User: The target is a DUF2884 family protein from Dyella: MNHARTITLLALCALISACNSPDTNLANGGITLKDNIVTLHADGAPDAQIDADGTLLVDGKAVSVTTPQHGLLMLYVQQVMDVHQTGLAMGKVGAGMGMKSIKDSIDGKSKAEKNKDVESGGEQLKALGKKMCQDQADIKDVQDQLATQLPAFKPYAKIVTKSRADCEKD

The starting minibinder is: DDLKKAIAKFLKYFLKKLRKYNDDDDDDDFFFSDAANGFFDVVKKEDDDEIKDLTISAFREARQ

Structure prediction before any mutation:
């Protein structure tokens, strides 16, 4: 019945079109990105915000930073945006693979044919996964340097945990 | 129904692979929100409602 499909579609639209949603949630909500502004969420600390110009706000109040720290903050935002785009790309590849598998099943293709038809997407996911791991390690490097140099940043230094050594275990 | 179940099983495998490149901790899905958004951005452009419904249902079941 059209009502059941209508309710399903409306529920999906609500999930997709939620108002005031950030552009992304990273690190299980520890990092949100909206309008090129990064917001950091850490237990027991107020929110911090970093804009693309490298301005750091903690609880809405500007934090004085050195020129190198300003550069690290700009890099932090850039790396969050790179992770965001890489994650989107992984999802897009997955959607293509899923829809191709469905179309192949409707067309009566064999399991072997379906596996072959998504092989290119699998290789793309492998490449994107390596990039994602390196991007996470890059954020962690910046995070750790900021935590060492900037006491105001220390509460947010546990958000990213993936190290470069973790990525190289492949 | 058999078709839907088989596709869900494949997408569960896909999502398990995706999480392998994320953190091992189930509570720390570092980029899953972006992957979901990218997935839905592509699926919503599909004209065939049956393909859309099957794809979205498989994604949700594989998430479980």
């Amino acid at each position: 019945m059209n009502h059941a499909r209508t309710i399903t579609l409306l529920a999906l639209c609500a999930l997709i079109s939620a108002c005031n949603s950030p552009d992304t949630n990273l690190a299980n909500g520890g990092i949100t990105l909206k309008d090129n502004i990064v917001t950091l969420h850490a237990d027991g600390a107020p929110d911090a915000q970093i804009d693309a110009d490298g301005t750091l706000l903690v609880d809405g109040k500007a934090v004085s930073v050195t020129t190198p720290q300003h550069g690290l903050l700009m890099l932090y935002v850039q790396q969050v945006m790179d992770v965001h785009q890489t994650g989107l790309a992984m999802g897009k590849v997955g959607a293509g693979m899923g829809m191709k598998s469905i179309k192949d099943s409707i067309d009566g293709k064999s399991k072997a044919e379906k596996n072959k038809d998504v092989e290119s997407g699998g290789e793309q996911l492998k490449a994107l996964g390596k990039k994602m791991c390196q991007d996470q390690a890059d954020i962690k490097d910046v995070q750790d340097q900021l935590a060492t140099q900037l006491p105001a940043f220390k509460p947010y230094a546990k958000i990213v945990t993936k190290s470069r050594a973790d990525c190289e275990k492949d | 129904d058999d078709l839907k179940k088989a596709i869900a099983k494949f997408l569960k495998y896909f999502l398990k692979k995706l999480r392998k490149y994320n953190d091992d901790d189930d509570d720390d899905d570092f980029f899953f929100s972006d992957a979901a958004n990218g997935f839905f951005d592509v699926v919503k452009k599909e004209d065939d409602d049956e393909i859309k419904d099957l794809t979205i249902s498989a994604f949700r079941e594989a998430r479980q």

All structures and effects here are computed, from comparisons of predicted interfaces, rather than measured. What do the binder substitutions A35V and V42A do in the first round?

Model: In helix 2, A35 grazes target G87 and G91, while V42 rests against target K92 and A95. Predicted binding is about unchanged, so the starting design remains the current lead. V35 settles onto G87 and A42 loses A95, possibly offsetting each other.

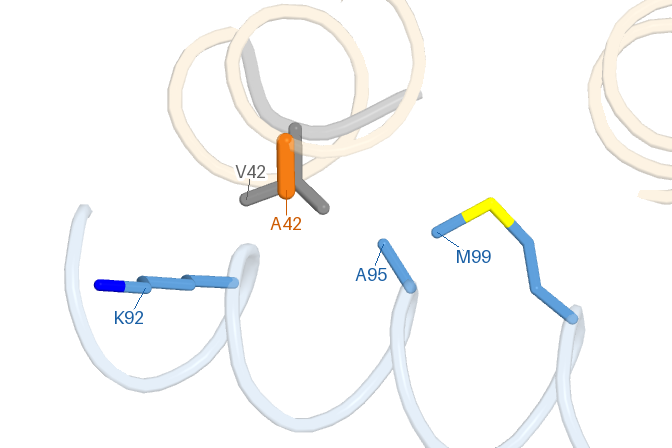
V42A beside target K92, A95 and M99, with the old side chain gray, the new orange and target residues blue. Dashes in these pictures mark polar contacts in a single prediction; the description keeps to bonds found in a majority of the models.

User: What about I7A?

Model: I7, in helix 1, touches target I102. The variant outperforms in silico and becomes the current lead. A7 keeps that contact, while binder L3, L11 and Y13 gain target I106, G98 and L125, respectively. The smaller side chain probably lets the helix sit closer.

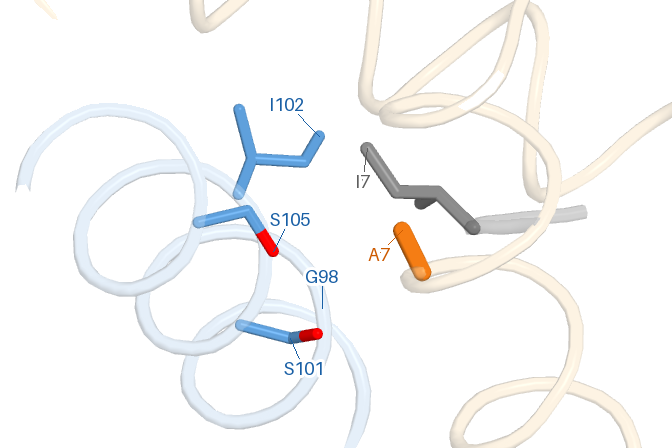
I7A near target G98, S101, I102 and S105.

User: And D28Y with S33N?

Model: Loop residue D28 brushes target N28, and S33 in helix 2 hydrogen-bonds to the backbone of target N25. This is a poorer predicted binder and is dropped. Neither replacement holds a steady contact. Losing serine's hydrogen bond may matter, though this round cannot separate the substitutions.

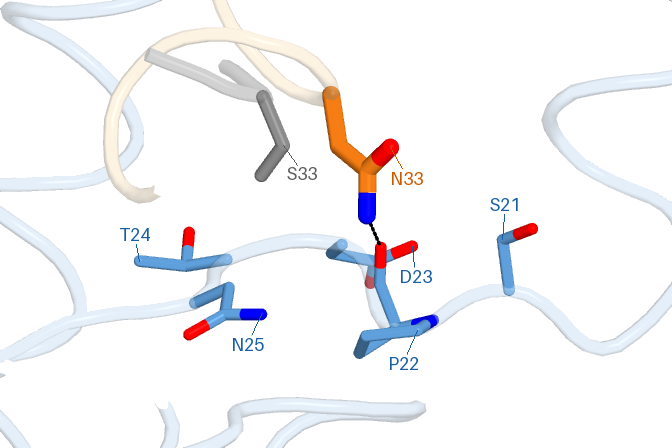
S33N near target D23, T24 and N25.

User: What if D28Y comes with D34A?

Model: D28 again starts at the edge of target N28. D34, in helix 2, hydrogen-bonds to target T24 and H84 and lies against H84 and G87. The pair underperforms in silico and is discarded. Y28 makes no lasting contact, and A34 keeps the packing but loses both bonds, a plausible cost of removing the carboxylate.

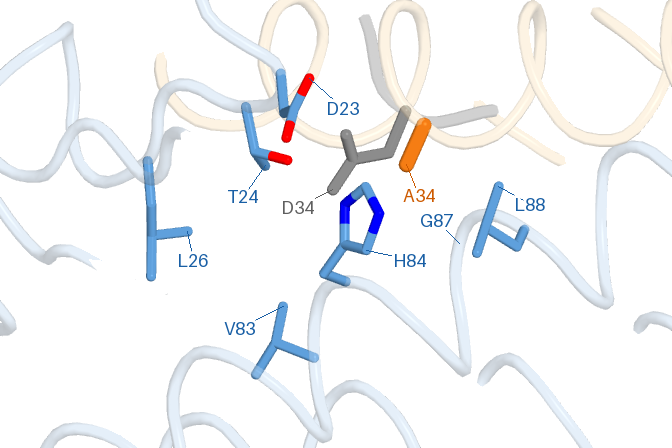
D34A near target T24, H84 and G87.

User: How does F39Y fare?

Model: F39, in helix 2, covers target G91, G94 and A95. The substitution is predicted to weaken binding, so F39 stays. Tyrosine covers the same patch, but binder L11, Y13 and N22 lose contacts. Its polar hydroxyl may suit this nonpolar surface poorly.

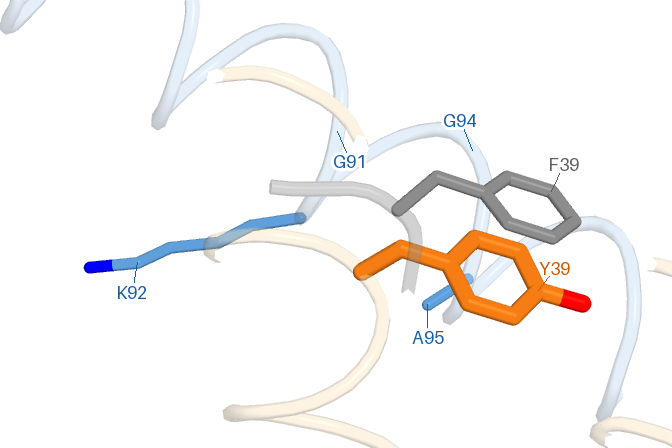
F39Y beside target G91, G94 and A95.

User: What about F10V, Y13K and D29S together?

Model: In helix 1, F10 touches target S101 and V118, and Y13 touches target M97 and L125. Loop residue D29 makes a backbone hydrogen bond to target N28. This is a better predicted binder, and all three carry forward. V10 keeps both partners and adds M97, K13 and S29 have no steady contacts, and binder K17 reaches L125. Less bulk may help seat helix 1, but no substitution can be credited alone.

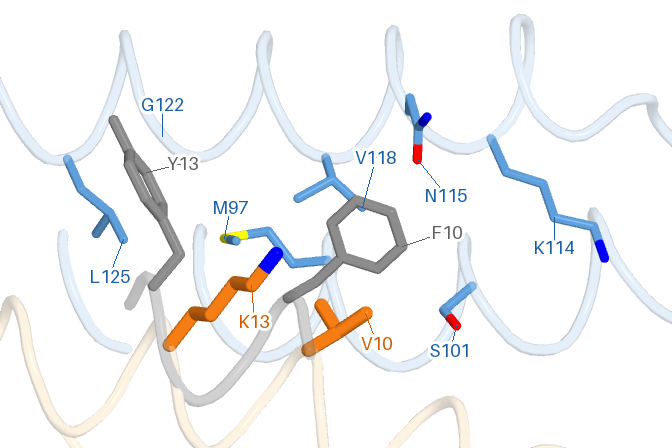
F10V and Y13K near target M97, S101, V118 and L125.

User: And L11R, F14I and I51L?

Model: In helix 1, L11 meets target G98, and F14 nestles among target M90, G94 and L125. I51, in helix 3, touches target M99 and K103. The trio underperforms badly in silico, so the current lead stands. The binder shifts: R11 disengages and I14 only grazes G94, although L51 adds target I102. Lost hydrophobic packing along helix 1 is a likely cause.

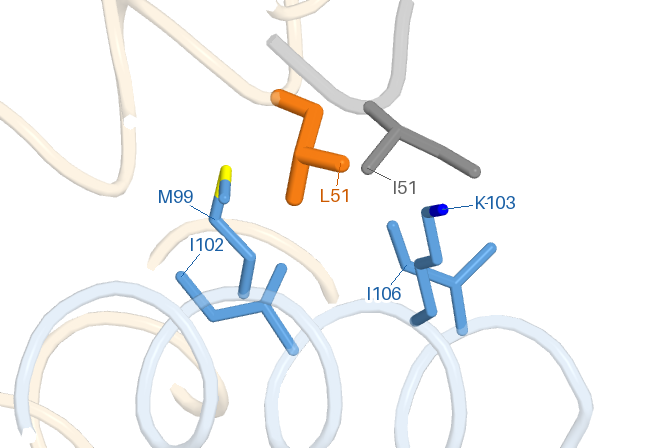
I51L near target M99, I102 and K103.

User: What happens with D34N, E46W and T55F?

Model: D34 hydrogen-bonds to target T24 and H84. Loop residue E46 forms a salt bridge with target K103 and, like T55 in helix 3, touches target M99. This is a far poorer predicted binder and is set aside. The binder repositions, with N34 lacking both hydrogen bonds and W46 the salt bridge. F55 adds target G98 and I102, but that packing apparently cannot compensate.

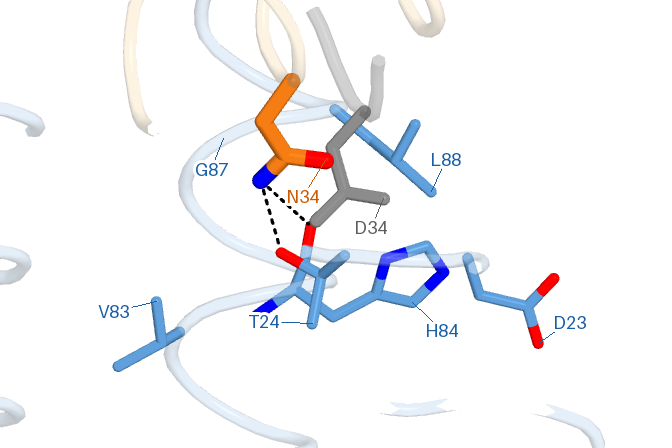
D34N near target T24, H84 and G87.

User: What does F14H do alone?

Model: F14 contacts target M90, G94 and L125. The substitution is predicted to weaken binding greatly, so F14 stays. H14 instead meets target M97 and V118 and hydrogen-bonds to S101, while binder V10 and L11 lose contacts. The smaller, more polar ring probably cannot fill phenylalanine's hydrophobic site.

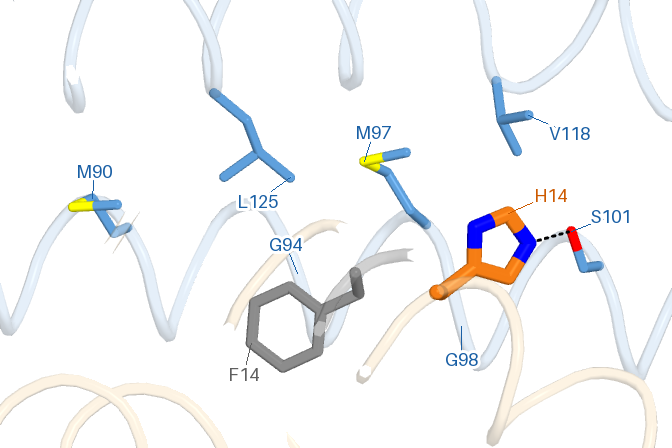
F14H among target M90, G94, M97, S101 and L125.

User: And F14M with A35E?

Model: F14 occupies that same site, and A35 lightly touches target G87 and G91. The pair underperforms by a wide margin in silico and is dropped. The binder moves, and neither new residue keeps a stable contact. Flexible methionine may replace a flat ring poorly, and glutamate may be hard to accommodate against glycines.

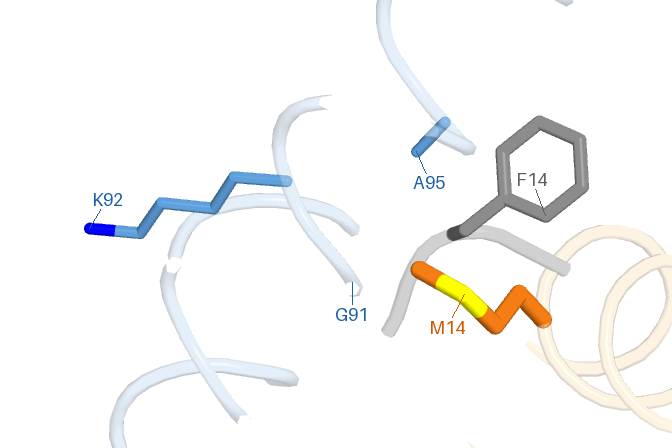
F14M near target G91, K92 and A95, with the old binder superimposed on the new pose.

User: How about D26A and G38A?

Model: Loop residue D26 has no regular partner, while G38 in helix 2 skims target L88, G91 and K92. The variant performs comparably in silico, leaving the current lead in place. A26 stays unengaged. A38 rests on L88 and G91, but binder F39 loses G91, perhaps an even trade.

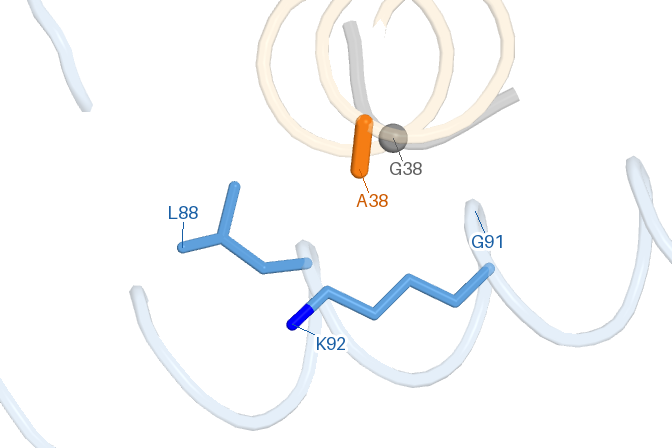
G38A beside target L88, G91 and K92.

User: What about F14E and F30W?

Model: F14 sits against target M90, G94 and L125, and loop residue F30 against target L26. This is a much poorer predicted binder, so neither is kept. E14 touches target M97 and L125 but misses M90 and G94, while W30 only brushes target N25. A charge among hydrophobic residues is probably costly, though the larger loop ring may contribute.

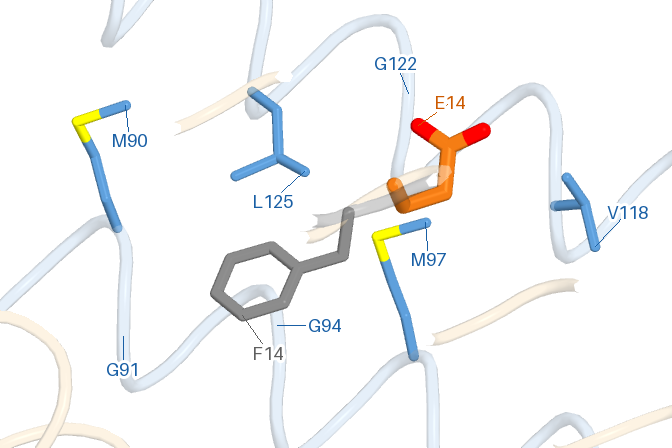
F14E among target M90, G94, M97 and L125.

User: And V10A?

Model: V10 touches target M97, S101 and V118. Predicted binding hardly changes, and V10 is retained. Alanine only grazes those three, but binder A6 gains a backbone hydrogen bond to S101 and binder F14 reaches target G91, which may compensate.

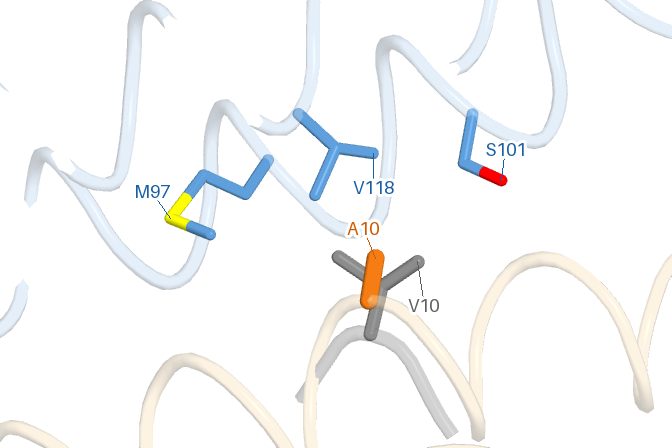
V10A near target M97, S101 and V118.

User: How does F39H compare?

Model: F39 lies across target G91, G94 and A95. The variant underperforms in silico, so the current lead holds. H39 keeps G91 and A95 but loses G94. As with tyrosine, a more polar ring seems less suited to this patch.

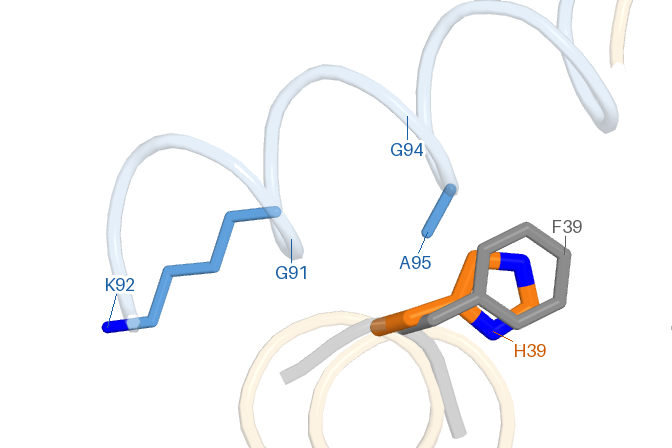
F39H beside target G91, G94 and A95.

User: What do K17M and A35V do?

Model: K17, in helix 1, touches target G122 and L125, and A35 just reaches target G87 and G91. The pair is predicted to strengthen binding and gives the new current lead. M17 keeps lysine's partners, V35 sits snugly on both glycines, and binder F30 gains target A27 and V160, including a backbone hydrogen bond to A27. Removing a charge beside leucine and filling space over glycines could both help. A35V appeared in an earlier neutral pair, but neither round isolates it.

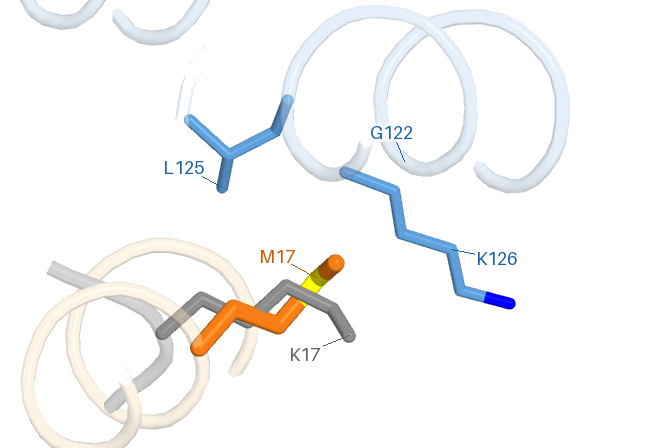
K17M near target G122, L125 and K126.

User: And D28Y by itself?

Model: In the current lead, D28 has no steady target contact. The variant is a similar predicted binder and is not adopted. Y28 also finds no partner. This suggests that S33N and D34A drove the earlier losses, although those rounds used a different lead.

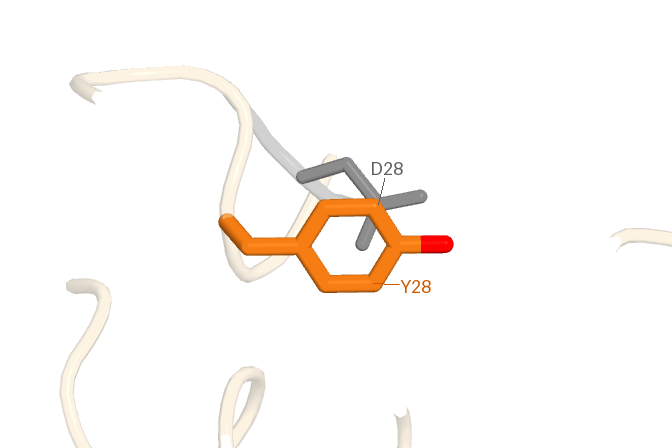
D28Y, with the old binder superimposed on the new pose and no target residue close enough to draw.

User: Which design is best overall, and what does this target want?

Model: The best carries I7A, F10V, Y13K, K17M, D29S and A35V. It is a far better predicted binder than the start, with a confidently modelled interface: DDLKKAAAKVLKKFLKMLRKYNDDDDDDSFFFSDVANGFFDVVKKEDDDEIKDLTISAFREARQ

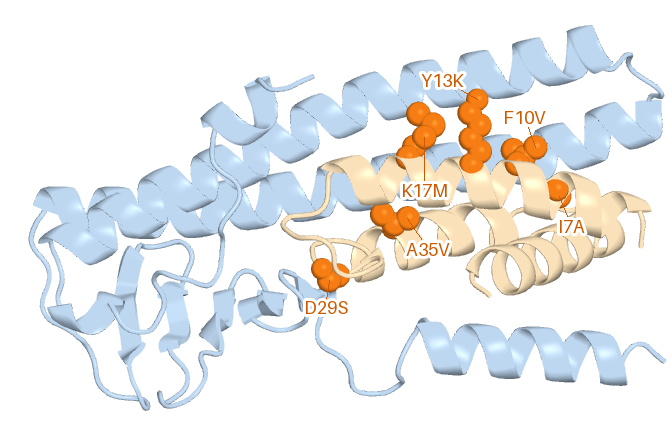
The final complex, with the target pale blue, the binder pale orange and side chains that differ from the start as orange spheres.

The predictions favor nonpolar side chains fitted closely to the target's glycine- and methionine-rich helices. On the binder, phenylalanine is preferred at 14, against target M90, G94 and L125, and at 39, over target G91, G94 and A95. Position 7 favors alanine over isoleucine, and 10 accepts valine or alanine. M17 and V35 are favored as a pair.

The predictions also support keeping binder S33 beside target N25, D34 bonded to target T24 and H84, and E46 paired with target K103, though that evidence comes from combined substitutions. They disfavor polar replacements at 14 or 39, and every variant lacking F14 fares far worse. The substitutions tried at loop positions 26 and 28 offer no predicted gain.